The target is a winged helix-turn-helix transcriptional regulator from Actinomycetes. The site on it spans helices, strands and a glycine-rich loop, and the binder is a nanobody, numbered sequentially along its chain rather than by an antibody scheme.

Target sequence: MICMTPPLDEAETARWAAWKRANDAVNAAVATAIADASGLSVADFSVLSRVVEHGGGRMAQQELGDMLGWQRARLSRHLGRMAERGLVDRDTDADRRRRVVVTEPGLRSLRAARPAHADAVRRALLAPTSSPGGDEFWATVVRLADRKDSRAGGAERGDGNRGP

Starting nanobody: QLQLVESGGGLVQPGGSLRLSCAASGFTFSFYMMAWVRQPHGKGLEYIATIFADGSSKWYSDSVKGRFTISRDNAKNTLYLQMNSLKPEDTAMYYCARLNFSLMDSRNDYKGQGTQVTVSS

Modelled complex:
Amino acid sequence: MICMTPPLDEAETARWAAWKRANDAVNAAVATAIADASGLSVADFSVLSRVVEHGGGRMAQQELGDMLGWQRARLSRHLGRMAERGLVDRDTDADRRRRVVVTEPGLRSLRAARPAHADAVRRALLAPTSSPGGDEFWATVVRLADRKDSRAGGAERGDGNRGP
Amino acid sequence: QLQLVESGGGLVQPGGSLRLSCAASGFTFSFYMMAWVRQPHGKGLEYIATIFADGSSKWYSDSVKGRFTISRDNAKNTLYLQMNSLKPEDTAMYYCARLNFSLMDSRNDYKGQGTQVTVSS
């Protein structure tokens, strides 16, 4: 290894690993709670919430895909599965563009998911981090999330946290 | 400064009618699904009517279906609830609500202050 940044040491590796495992555990707890309360996956929730809040009940399928960052084929297959479950419908507007339309069952499922989501976040993340020193932890998390010093244009910036 | 201001409530006899209004400001009203939500004294919230942002689809709970009609006028930023054949069990505080489900915003739906409807002889 020539002229390379030194690898993470043992303590640094442990912190990075702990962060990754904690993030995965929190996300899994949230996904489970949503599914148990509503039958929704996080992907289902993401589709429904955008159609309702951004689309006002319906929206262009391509716009939804752009917002979610999903490829067209992935979105089309997922919407097909959601439609089979009665969570969405699909139609075509006057310009022949495909649209995604929320259904009443879809909206009911979305409403059921909201308190389960809040409870899971509180139990999995907020309660465990509310001990003494928790305020400093959250101040640091906010600083990490607020990239005001704005090297955000850098191509090599990694965002380590991803949802399912 | 999102605001939802309900009006049109009051005291009415069984079988009577009322029309509720909700004046919306501080957001682009025509972009959002809206709902009427009611809360009988000492009970939880009940979503009774929902309408698409463009008004094209409407949904009602079984408790009000056939008696109540939700509508909207996007040019006037106003939501309406026409309430016919009122029953004592319709007595409640009625709220206008803008639906909010963004993953980046964990708040419940935004609601106004409410307007009281009392159905009694």

At the start, the nanobody's CDR2 region lies against target G56 to R58 and V101 to L107. Its CDR3 meets a helical surface where hydrophobic V52, L107 and L110 sit among charged E53, R111 and R114. Every structure here is predicted, and every outcome comes from comparing computed interfaces, with nothing measured. Each step makes one mutation in the incumbent, the best design so far.

The first step changes D to E at position 54. With E54 in place, predicted binding is far weaker than for the incumbent. D54 forms a salt bridge with target R58, whereas the variant cannot be placed reliably on the target. Glutamate keeps the charge but adds a methylene, so reach may matter here as much as charge. D54 stays.

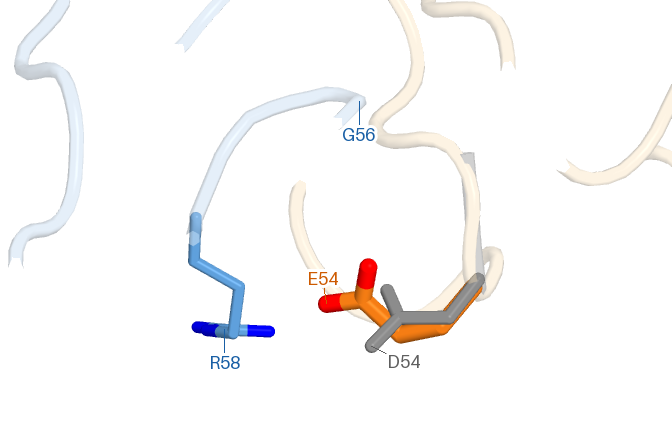
D to E at position 54, overlaid on the earlier pose, with the old side chain gray, the new one orange and target G56 and R58 blue. Here and below, any dashes link polar atoms that lie close in one sampled model; the text follows the consensus of the predictions, so the two can differ.

Next comes F to Y at position 101, in CDR3. This variant shows much poorer predicted binding and is dropped. F101 nestles among target S49, V52, L107, L110, R111 and R114, with a backbone hydrogen bond to E53. Tyrosine yields no dependable binding mode. A plausible reason is that its hydroxyl finds neither room nor a partner in a pocket that suits a plain ring.

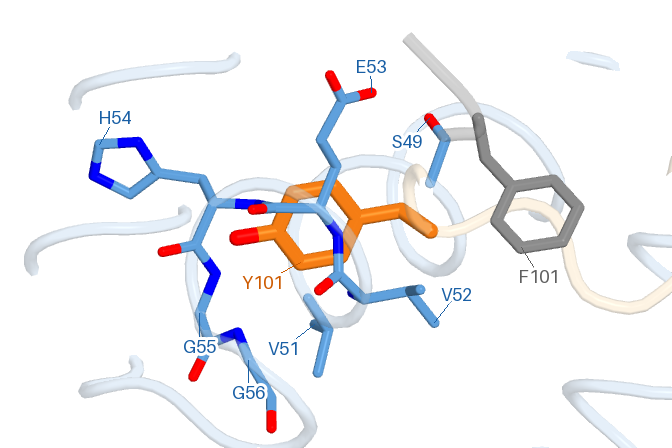
F to Y at position 101, overlaid on the earlier pose near target S49, V52 and E53.

Changing D to Y at position 109 places the design far below the incumbent in the predictions. D109 pairs with target R114, a salt bridge that a neutral ring cannot make. The variant's placement is too uncertain to separate the lost charge from the added bulk, and the aspartate is retained.

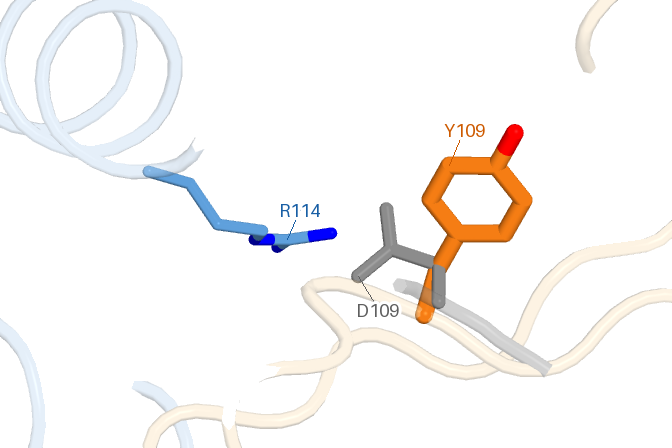
D to Y at position 109, overlaid on the earlier pose beside target R114.

For T to V at position 50, computed affinity holds about steady. T50 only grazes target L107 and R111. Valine swaps the hydroxyl for a methyl and rests against L107, while binder L99 loses its contact with target V52. These changes may offset each other, and the starting design remains the incumbent.

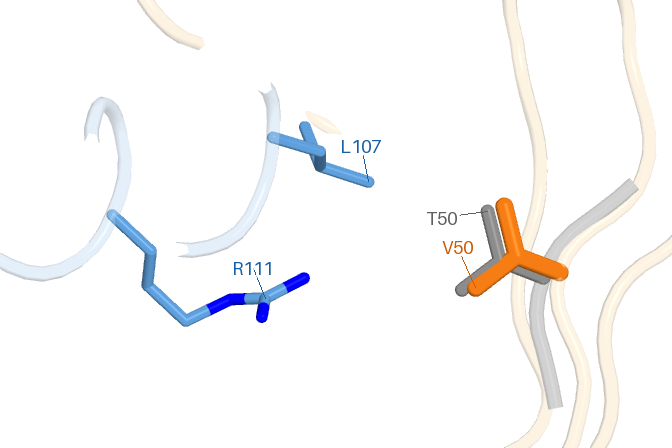
T to V at position 50, with target L107 and R111.

With L to F at position 99, modelled binding is far weaker than for the incumbent. L99 fits against target V52 and L107, but the phenylalanine variant finds no convincing arrangement. Both side chains are hydrophobic, which suggests that the larger, rigid ring is a poor shape for this space. Leucine stays.

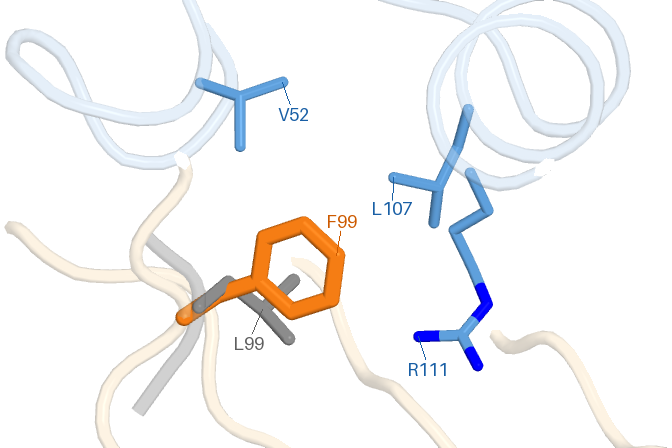
L to F at position 99, with target V52, L107 and R111.

The variant with S to R at position 57 shows better predicted binding. Serine makes only glancing contact with target R58. Arginine reaches further, forming a salt bridge with target D89 and lying against V101. It also brings its positive charge near R58, but the new interactions appear to outweigh that repulsion. The R57 design becomes the incumbent.

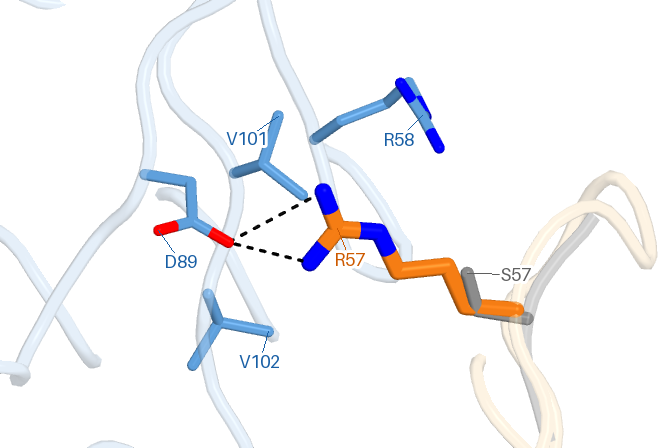
S to R at position 57, with target R58, D89, V101 and V102.

The model puts F to E at position 101 far below this incumbent. The ring's extensive packing gives way to a faint touch on target R114, and the nanobody shifts. Binder L99 leaves target L107, binder L103 leaves target F45, and the bridge from D109 to target R114 breaks. Despite the nearby arginines, this pocket seems to want a nonpolar occupant, as the tyrosine result also suggests. F101 is kept.

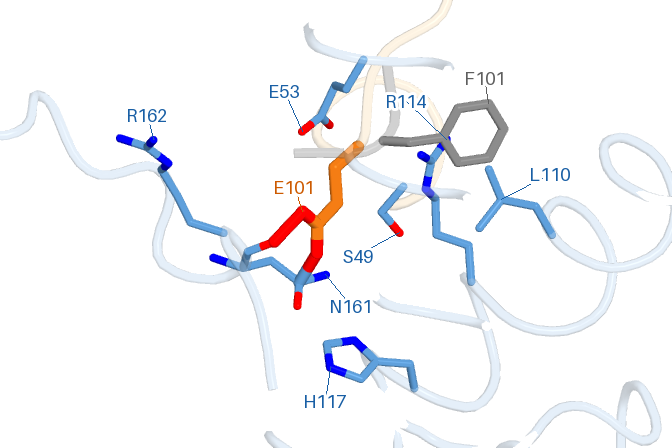
F to E at position 101, with target residues including S49, E53, L110 and R114.

For R to N at position 98, predicted affinity declines sharply, so the mutation is discarded. Neither residue keeps a stable contact with the target. Yet the nanobody moves, L99 loses target L107, and F101 loses target S49 and L107. R98 sits at the base of CDR3 and may support the loop shape that presents those side chains.

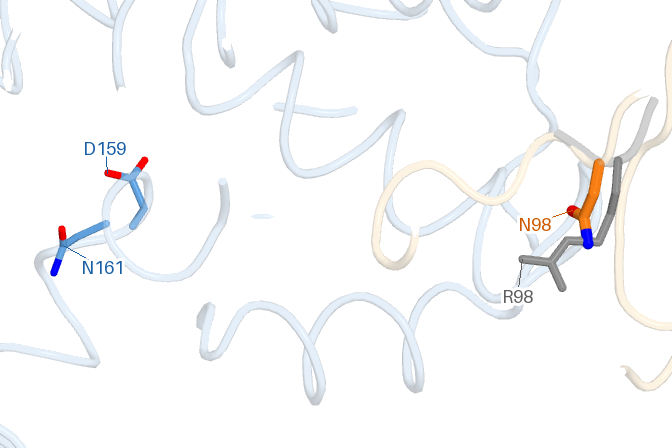
R to N at position 98, with target D159 and N161.

With T to I at position 50, binding is predicted to be far weaker than for the incumbent. Isoleucine packs against target L107, which threonine merely brushes. Valine makes the same contact without a penalty, though in the design lacking R57, so the contacts do not explain this drop. The incumbent is unchanged.

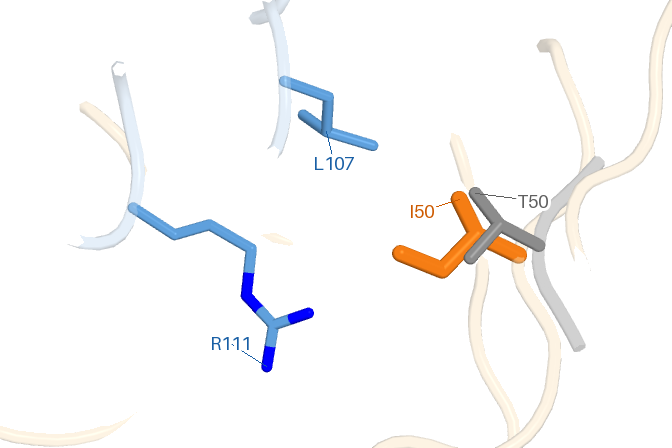
T to I at position 50, with target L107 and R111.

The variant carrying N to D at position 108 shows better computed binding. Asparagine scarcely meets target R114, while aspartate forms a salt bridge with it. The side chains are nearly the same size and shape, so the gain probably comes from placing a negative charge beside the arginine. D108 is carried forward with R57.

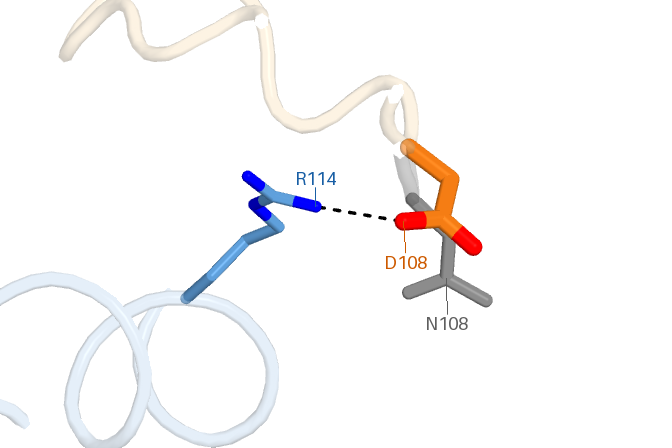
N to D at position 108, with target R114.

Modelling S to F at position 102 places it below the incumbent. Serine sits snugly against target E53, whereas phenylalanine only skims S49, E53 and R114. The large ring apparently finds no pocket on this polar patch to repay the loss of a close fit. Serine is retained.

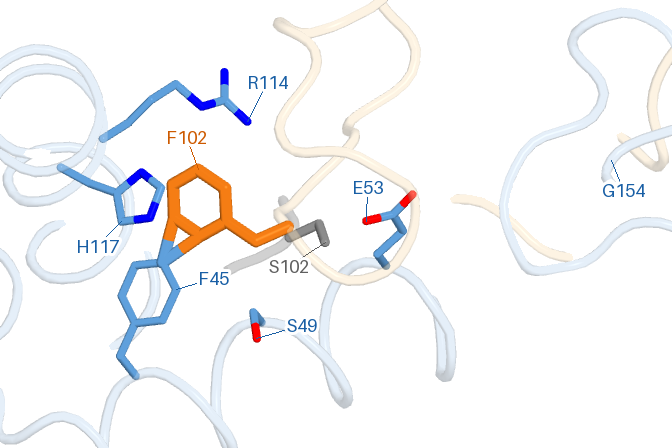
S to F at position 102, with target residues including S49, E53 and R114.

For T to E at position 50, predicted affinity improves. In place of threonine's light touch on target L107, glutamate packs against that leucine and forms a salt bridge with target R111. Valine and isoleucine also supply packing but bring no gain, which points to the charge, perhaps helped by a more flexible side chain. E50 joins the incumbent.

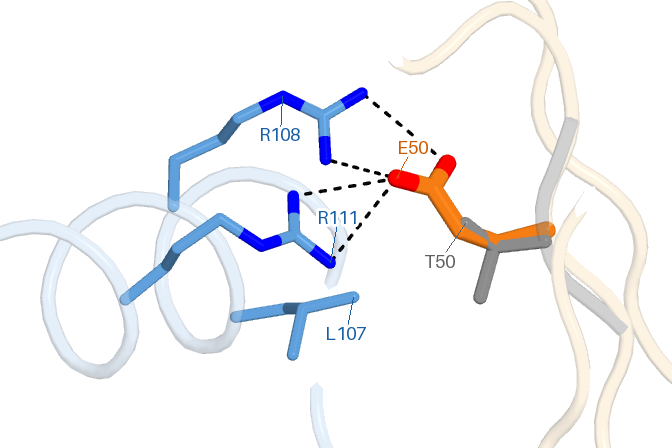
T to E at position 50, with target L107, R108 and R111.

With D to K at position 109, modelled binding is about the same as for the incumbent. Lysine makes no lasting target contact, the nanobody shifts, and the salt bridges from both D109 and D108 to target R114 disappear. The contacts do not explain why this costs so little. The result also cautions against blaming the earlier tyrosine penalty on a lost bridge alone. With no gain, D109 stays.

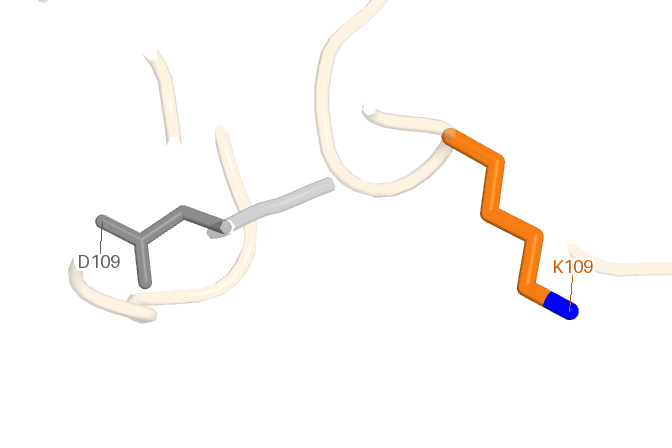
D to K at position 109, with the earlier binder overlaid on the new pose and no target residue near enough to draw.

The variant with A to Y at position 53 shows much poorer predicted binding and is set aside. A53 lies against target G56, and their backbones share a hydrogen bond. With tyrosine, no trustworthy complex emerges. Backbone pairing requires a close approach, which a bulky ring probably obstructs.

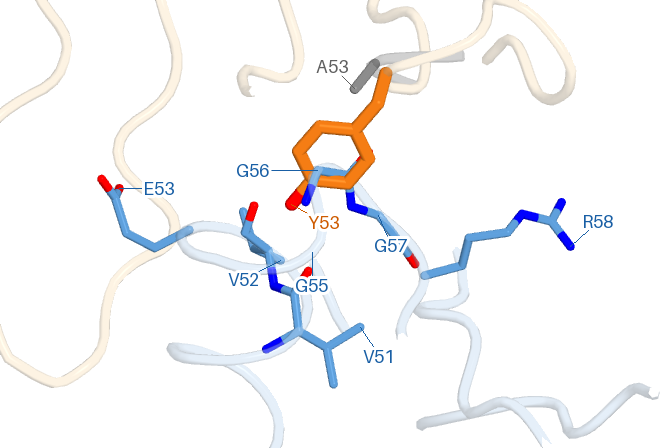
A to Y at position 53, overlaid on the earlier pose near target V52, G55, G56 and G57.

The prediction for F to N at position 52 falls far below the incumbent. F52 spreads across target G57, R58, V101 and V102, while the asparagine variant has no well-defined placement. A small polar amide presumably cannot replace the ring's broad packing surface, and F52 remains.

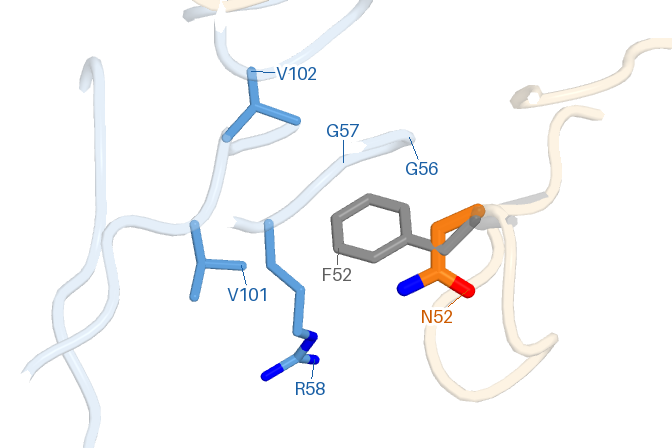
F to N at position 52, overlaid on the earlier pose near target G57, R58, V101 and V102.

The best design overall combines T to E at position 50, S to R at position 57 and N to D at position 108. It ranks far above the start in predicted binding, and its interface is modelled with confidence.

Final nanobody: QLQLVESGGGLVQPGGSLRLSCAASGFTFSFYMMAWVRQPHGKGLEYIAEIFADGSRKWYSDSVKGRFTISRDNAKNTLYLQMNSLKPEDTAMYYCARLNFSLMDSRDDYKGQGTQVTVSS

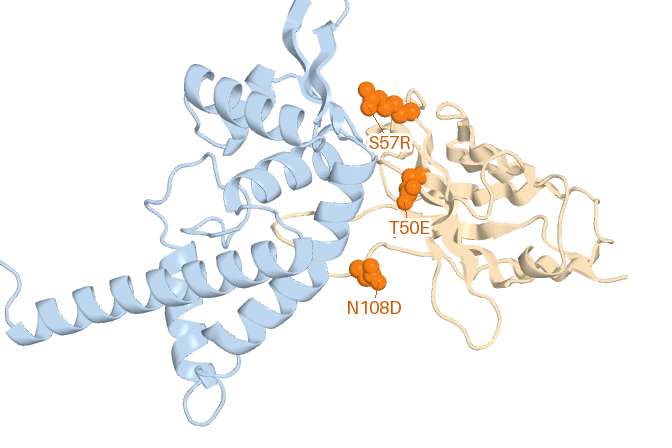
The whole final complex, with the target pale blue, the nanobody pale orange and the side chains that differ from the start as orange spheres.

Against this target, the predictions favor a closely fitted hydrophobic core. On the binder, that means phenylalanine at 101 in the helical pocket, phenylalanine at 52 against the loop and strands, and leucine at 99 on target L107. M33, Y47, W59 and L103 add packing, though no step tests them. Small residues suit binder positions 53 and 102, next to target G56 and E53, and R98 seems to support the interface indirectly.

Around that core, the predictions favor complementary charges with suitable reach: binder E50 for target R111, D54 for R58, R57 for D89 and D108 for R114. The need for an acid at 109 is less clear, since lysine is tolerated there. They disfavor added bulk at 53, 99 and 102, polar replacements for either phenylalanine, a longer acid at 54, isoleucine at 50, asparagine at 98 and tyrosine at 109.